A tryptophan sits on a helix of our target, an alphaproteobacterial GCN5 N-acetyltransferase, and a nanobody rests its CDR3 loop against it. All structures and outcomes here are computed, so read every effect on binding as a prediction.

Target: MRDTIETQRLTLRPFTANDVAQVVSLCGDWDVARMLARVPHPYKPADAIEWIETIPARRDAGTDFVFAVTNARDGVMGAIGIDLRDGEDAFTLGYWLGKPYWRQGYATEAGAAVLAHATEDLGVTRFRSEHFVGNEVSGRVLAKLGFGYTGEMRQMPCLARGEHVPARLMERPQKRQSGREGGHDS

Starting nanobody: QVQLVESGGGLVQAGGSLRLSCTASGYIGNIIENAWYRQAPGKERELVAAIDFPGIIEYADSVKGRFTISRDNTKNTVSLQMDSLKPEDTAVYYCNAERGLPFSRGTMGFWGQGTQVTVSS

Predicted structure:
């Protein structure tokens, strides 16, 4: 998986220590934190530092590929990535954006690029995702990226709310339009 | 990183009691579950008791009613009170903490070095 992806408006790049202050500011918003799995609230600099420091080792292990969602004007606007857990047969796409960056098509733009480059660089074509019940915006983003609801639900830890919350599971089918031997669709 | 140090193990007669303690240090902000595991000679490590971040507790069937897990967040400690001990409770007991990976379903597990509990008949 390449470490930097350019889109029309975005640069998806590795996180650096210089990103900590912006991550803290964006993830510290209750409306962001309450929709995310395993994110403490209040969100402190130590939380961002610890998270960012884990990313290179997980990338080297091939289990997680995480990108800062950035533009030239604002720097970090959120994060997007894919991860593969033990016993699973497909990568799971996850993302978050800071509240000022919602409803501008950035999540869909970043997601399309990550899924395409995961296919090109890793040879993966089947993906999963999920969103908390009540996060219908995320559901619509995932639907635009080709995900459909499986009908299953899972309880997920929400540290911000201090409880487990239900999430709706989604899947993006393996074969999109054509056979894989020597061909690509457009 | 989180470091875990167990204490309170030892030798005790059947029917007796012990209290294990596990103290956490370092970064602890994303711990979503604490647990005690045990491993007897020649056997696989098995869950004894767990307490998650909202406080939901689980016990192995073999210890229900005899063991009590508790957590003190002001001292960053997790304890296992073991009563009515039996020879089959003899094992090395390990403290475990599971740190959540933010924005994902993953965890990183951290383990203490273990403390020996020996229950004589």
């Amino acid at each position: 998986m390449r470490d930097t992806i350019e889109t029309q408006r975005l640069t998806l790049r590795p996180f650096t220590a210089n990103d900590v202050a912006q991550v803290v500011s964006l993830c510290g918003d209750w409306d962001v934190a309450r929709m995310l799995a395993r994110v403490p609230h209040p969100y402190k600099p130590a939380d961002a530092i610890e998270w960012i420091e884990t990313i290179p080792a997980r990338r080297d292990a091939g289990t997680d590929f995480v990108f800062a969602v950035t533009n030239a004007r604002d720097g970090v606007m959120g994060a997007i990535g894919i991860d593969l857990r033990d016993g699973e047969d497909a990568f799971t796409l996850g993302y978050w954006l800071g509240k000022p960056y919602w409803r501008q098509g950035y999540a869909t733009e970043a997601g399309a690029a990550v899924l395409a480059h995961a296919t090109e660089d890793l040879g993966v074509t089947r993906f999963r995702s999920e969103h908390f019940v009540g996060n219908e915006v995320s559901g619509r983003v995932l639907a635009k990226l080709g995900f459909g609801y499986t009908g299953e639900m899972r309880q997920m830890p929400c540290l911000a709310r201090g409880e487990h919350v239900p999430a709706r599971l989604m899947e993006r089918p393996q074969k999109r339009q054509s056979g894989r031997e020597g061909g690509h669709d457009s | 990183q989180v470091q875990l140090v167990e204490s309170g193990g030892g030798l005790v007669q059947a029917g007796g009691s012990l209290r294990l303690s596990c103290t956490a240090s370092g970064y602890i902000g994303n711990i979503i579950e604490n647990a005690w595991y045990r491993q007897a000679p020649g056997k696989e490590r098995e869950l004894v008791a767990a307490i998650d971040f909202p406080g939901i507790i689980e016990y192995a069937d073999s210890v229900k009613g005899r063991f009590t897990i508790s957590r003190d967040n002001t001292k960053n400690t997790v304890s296992l009170q073991m009563d009515s001990l039996k020879p089959e409770d003899t094992a090395v007991y390990y403290c475990n903490a599971e740190r959540g990976l933010p924005f994902s379903r993953g965890t990183m597990g951290f383990w203490g070095q273990g403390t020996q509990v020996t229950v004589s008949s």

Numbering runs sequentially along each chain, without an antibody scheme, making that tryptophan W51. Binder residues P102 and F103 pack against it, while CDR1 and CDR2 reach other patches. Every mutation is in the binder.

## Trial 1: G100A/G106Y

We begin with two CDR3 glycines that graze target R38, G106 also brushing R85. Predicted binding is weaker. The new side chains pack on R38 and R85 respectively, but binder Y27 loses packing on target D47. Perhaps the loop pays for its reduced flexibility.

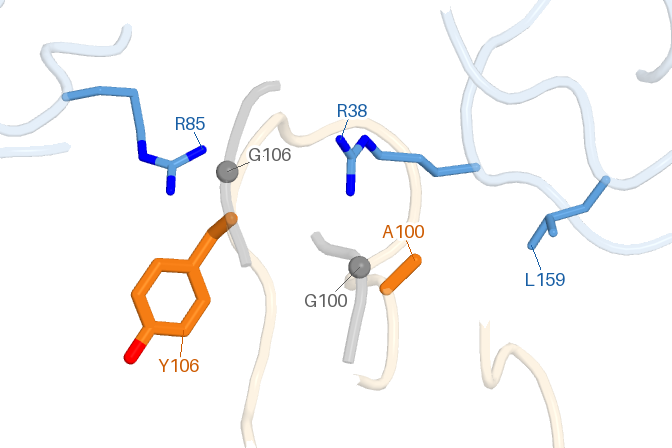
G100A/G106Y near target R38, R85 and L159, with old side chains gray, new ones orange and target residues blue. These views use one predicted model apiece and draw its polar contacts as dashes; the description keeps to bonds found in a majority of the models.

## Trial 2: G29S/F103H

G29 hardly meets the target, whereas F103 nestles among target C27, L36, V39, W51 and W96. The pair is predicted to be deleterious. H103 hydrogen-bonds to target Y43 and W96, which may not repay burying a polar ring. Binder Y27 also lets go of target D47, and either mutation could be responsible.

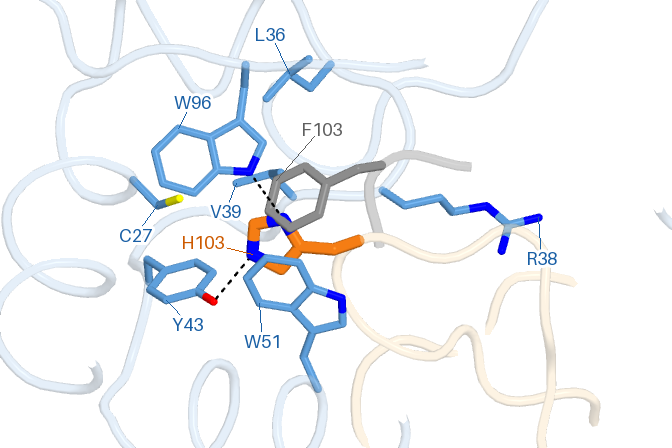
F103H among target L36, Y43, W51 and W96.

## Trial 3: Y27M/G29N/F53V

Y27 lies on target A46, D47 and E50, G29 skims P40 and D47, and F53 covers P157–L159 and G162–H164. By the model, this variant is far less likely to bind. No reliable pose emerges, so we can only suspect the loss of two aromatic rings.

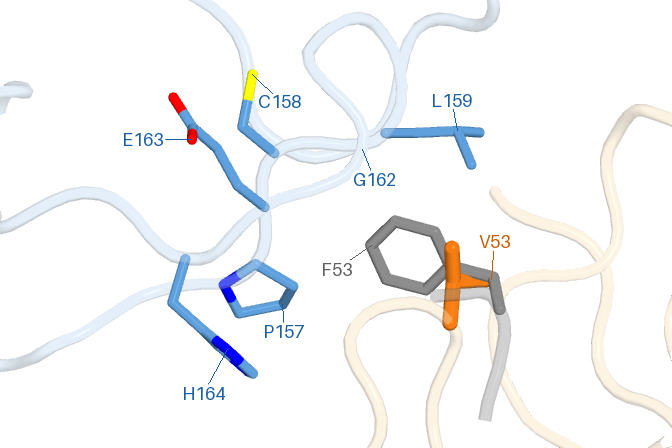
F53V beside target P157, L159 and H164.

## Trial 4: N30G

In CDR1, N30 rests on target P40. Removing its side chain makes predicted binding stronger, and this becomes the incumbent, our best design so far. G30 makes little contact, but binder R105 gains a salt bridge to target D83, and binder M108 reaches target T54. Glycine may let the nanobody settle differently.

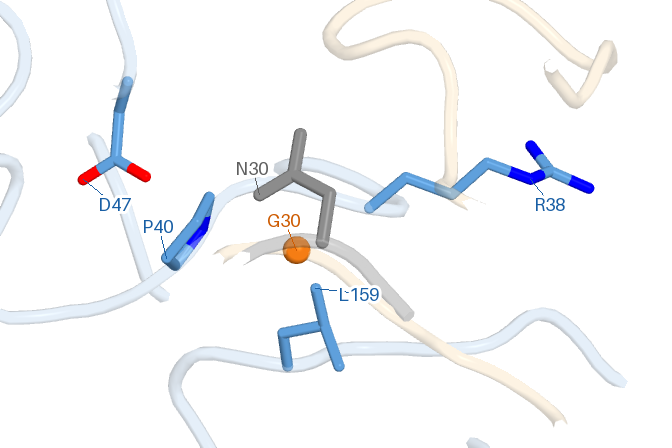
N30G near target P40 and L159.

## Trial 5: Y27I/D52T/R105H

Y27 hydrogen-bonds to target D47 and D52 to target H164, while R105 forms salt bridges with target D83 and E88. Predicted binding is far weaker. The model cannot place this variant confidently, plausibly because all three CDRs give up polar anchors.

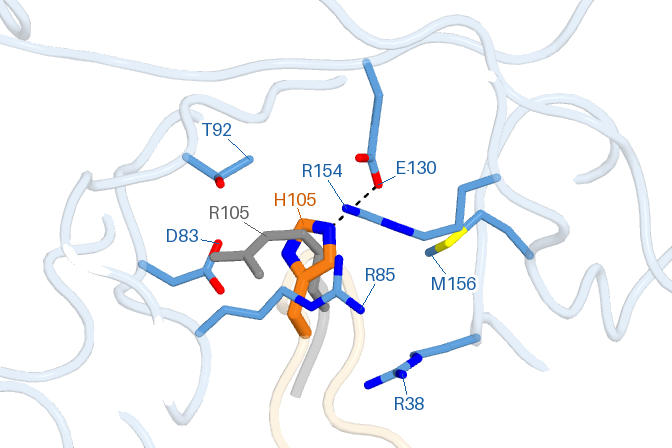
R105H near target D83, R85 and T92.

## Trial 6: G100A/R105S/G106S

Both glycines brush target R38, and R105 holds target T92 alongside its salt bridges. This combination is predicted to be deleterious. A100 packs on R38, but the serines scarcely reach the target. Losing arginine's charge and length is a likely cost, though it is not isolated.

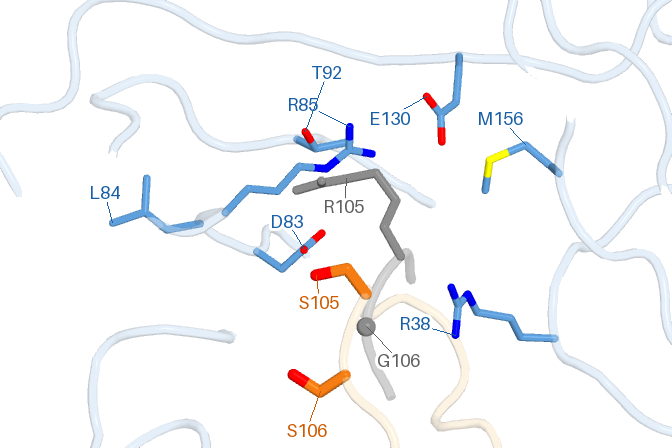
R105S/G106S near target R38, D83 and R85.

## Trial 7: D52T/P102E

D52 bonds to target H164, and P102 leans on target V39 and W51. The model finds binding far less likely and offers no dependable pose. A carboxylate beside those nonpolar residues could be costly, as could disturbing the histidine bond.

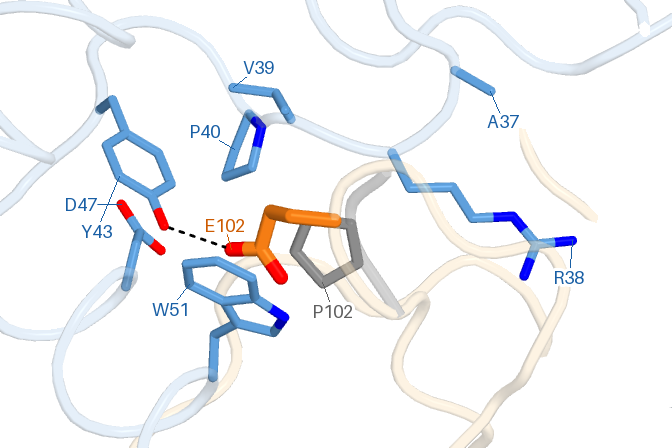
P102E near target V39, D47 and W51.

## Trial 8: P102S/S104T/G106Y

P102 sits on target V39 and W51, S104 has a backbone hydrogen bond with target R38, and G106 makes only glancing contact. Together the mutations are predicted to be beneficial, and they join N30G in the incumbent.

S102 keeps W51 and pairs backbone to backbone with R38, T104 touches little, and Y106 lies on target T54 and R58. Binder F103 now reaches the target's strands. Since G106Y also appears in the weaker trial 1, a rearranged loop seems a better explanation than tyrosine alone.

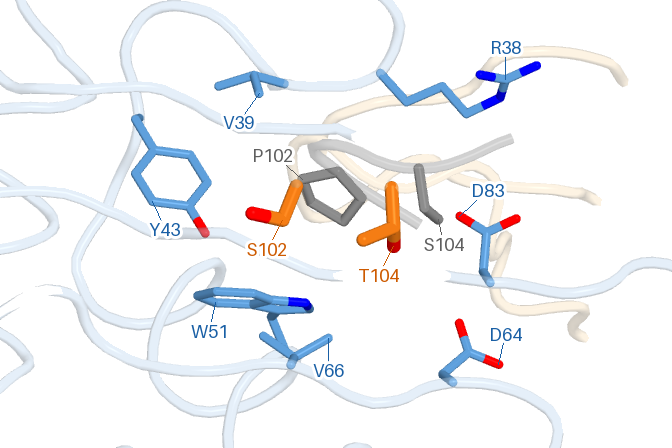
P102S/S104T near target R38, W51 and D83.

## Trial 9: F53H/L101F/Y106E

F53 covers the patch around target L159, L101 packs on target E50 and W51, and Y106 on T54 and R58. Predicted binding becomes much weaker. H53 retains only L159, F101 loses W51 and its backbone bonds, and E106 sits near the target's similarly charged D64. Lost packing and repulsion probably both contribute.

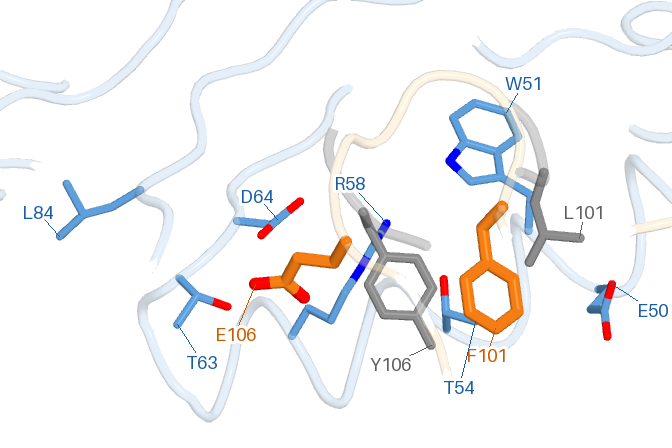
L101F/Y106E near target W51, T54, R58 and D64.

## Trial 10: F103H

In the incumbent, F103 fills a target pocket lined by L36, W51, V66, A79–G81 and G94–W96. Histidine alone is predicted to be strongly deleterious. It hydrogen-bonds to target Y43 and W96, as in trial 2, but abandons most of the strand contacts. The pocket apparently prefers a nonpolar ring.

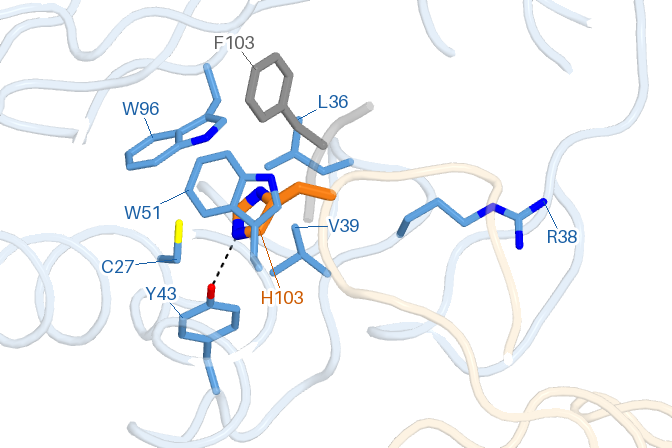
F103H with target V39, Y43, W51 and W96.

## Trial 11: D52N/L101E/Y106A

D52 holds target H164, while L101 and Y106 lie along the target helix from E50 to R58. Binding is far less likely, by the model. Without a trustworthy pose we can only infer why: glutamate could repel E50, and alanine cannot cover what tyrosine does.

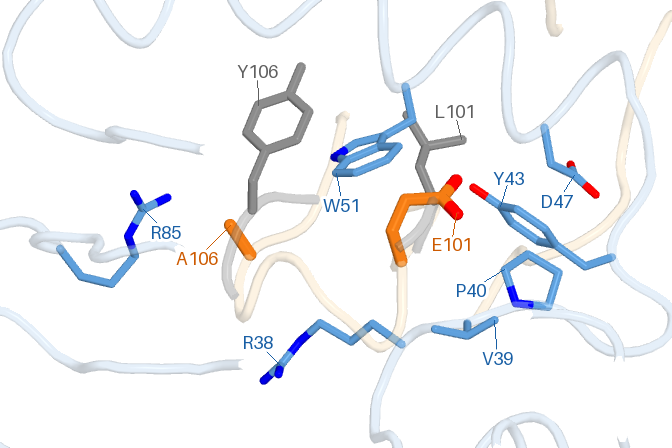
L101E/Y106A, laid onto the earlier design's pose, near target R38, D47 and W51.

## Trial 12: I31P/T104G/Y106R

I31 and T104 touch the target only lightly, while Y106 packs on its T54 and R58. The set is predicted to be highly deleterious, and no convincing complex forms. Proline might distort CDR1, glycine loosen CDR3, or arginine repel R58.

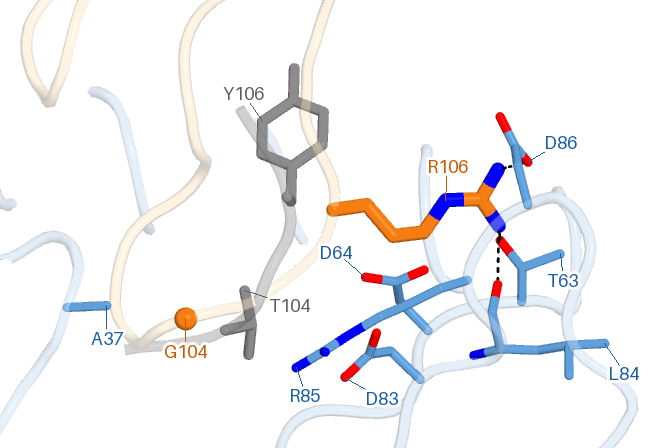
T104G/Y106R near target D64, D83 and R85.

## Trial 13: L101I

L101 packs on target E50 and W51, and its backbone bonds to R38 and Y43. The swap is predicted to be neutral, so the incumbent keeps leucine. I101 preserves the R38 bond and W51 packing, suggesting that these matter more than the contacts it sheds.

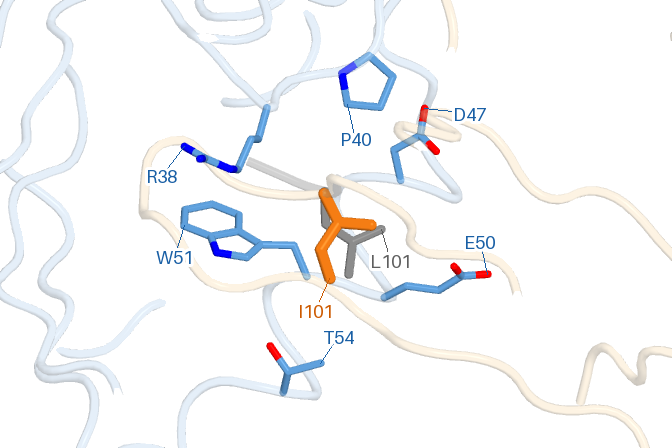
L101I beside target R38, E50 and W51.

## Trial 14: I32L/P54A

Binder I32 touches target R38 and L159, and binder P54 rests on target H164. Predicted binding is stronger, and both mutations carry forward. L32 adds target P157, while A54 makes little contact. Leucine's shape may fit better, or removing proline may relax CDR2.

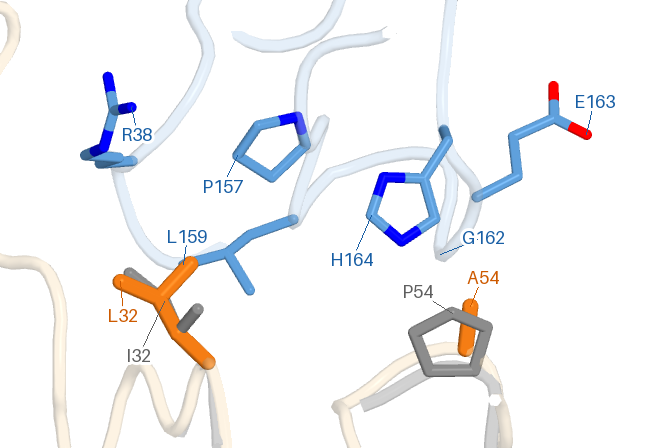
I32L/P54A near target R38, P157, L159 and H164.

## Trial 15: I31P/R105F/T107P

I31 and T107 merely skim the target, whereas R105 bonds to its D83, E88 and T92. The model makes this variant much less likely to bind. F105 finds packing, including target M156 and P157, but cannot form salt bridges, and binder L32 loses target R38 and P157. The prolines may also strain their loops.

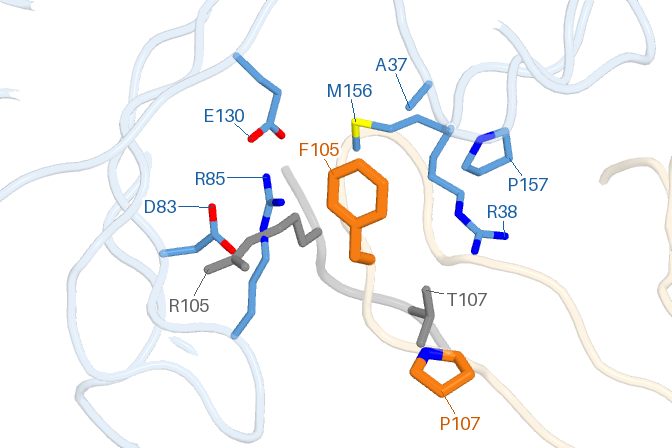
R105F/T107P near target R38, D83, M156 and P157.

## Trial 16: Y106W/M108L

Y106 covers target T54 and R58, and M108 touches target E50. Predicted binding is essentially unchanged, and the incumbent stays. W106 keeps the same partners while L108 largely withdraws from E50, so either aromatic ring seems to serve at 106.

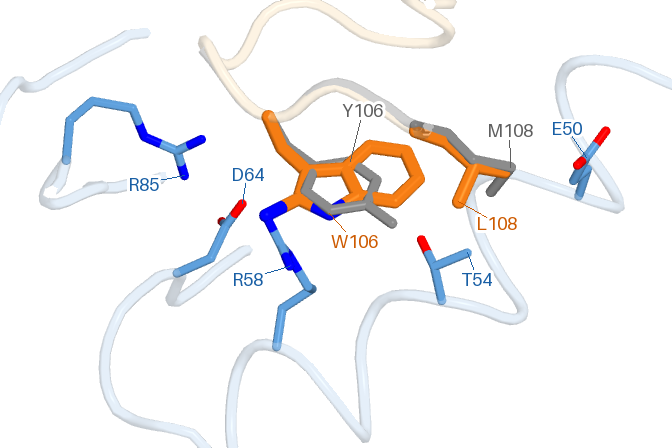
Y106W/M108L near target E50, T54 and R58.

## Trial 17: D52T/Y106G

D52 again starts bonded to target H164, with Y106 against the target helix. Predicted binding is far weaker. T52 loses the bond, and G106 trades helix packing for a backbone bond to target R38, while binder L101 loses its own bond there. Any of these losses could matter.

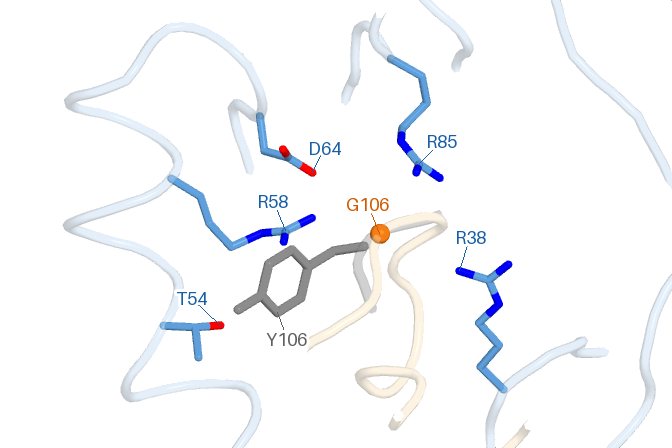
Y106G near target R38, T54 and R58.

## What this target wants

The best design is that of trial 14, carrying N30G/I32L/P54A/P102S/S104T/G106Y. Its predicted binding is far stronger than the starting nanobody's, and its interface is modelled with confidence.

Final nanobody: QVQLVESGGGLVQAGGSLRLSCTASGYIGGILENAWYRQAPGKERELVAAIDFAGIIEYADSVKGRFTISRDNTKNTVSLQMDSLKPEDTAVYYCNAERGLSFTRYTMGFWGQGTQVTVSS

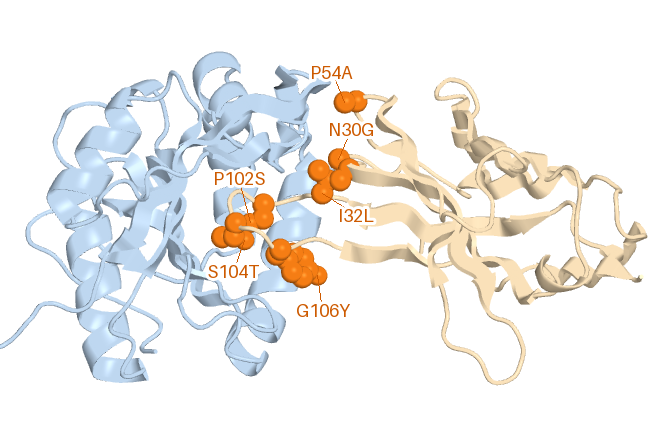
The final complex, with the target pale blue, the binder pale orange and side chains that differ from the start as orange spheres.

The predictions favor a CDR3 that places F103 in the nonpolar pocket by target W51 and W96, the clearest preference shown by a single substitution at the core. Around it, they favor leucine or isoleucine at 101, backbone pairing from 101 and 102 to target R38, arginine at 105 for target D83 and E88, and, in the rearranged loop, an aromatic at 106 against target T54 and R58.

Elsewhere in the binder, they favor glycine at 30, L32 together with A54, F53 over the target's L159 patch, and D52 bonded to target H164. Apart from positions 30, 101 and 103, these preferences rest on combined mutations and are less certain.

They argue against histidine in place of either interface phenylalanine, acidic residues at 101, 102 or 106, and new prolines in the loops. Above all, fresh contacts seem a poor trade when they displace buried packing or paired charges.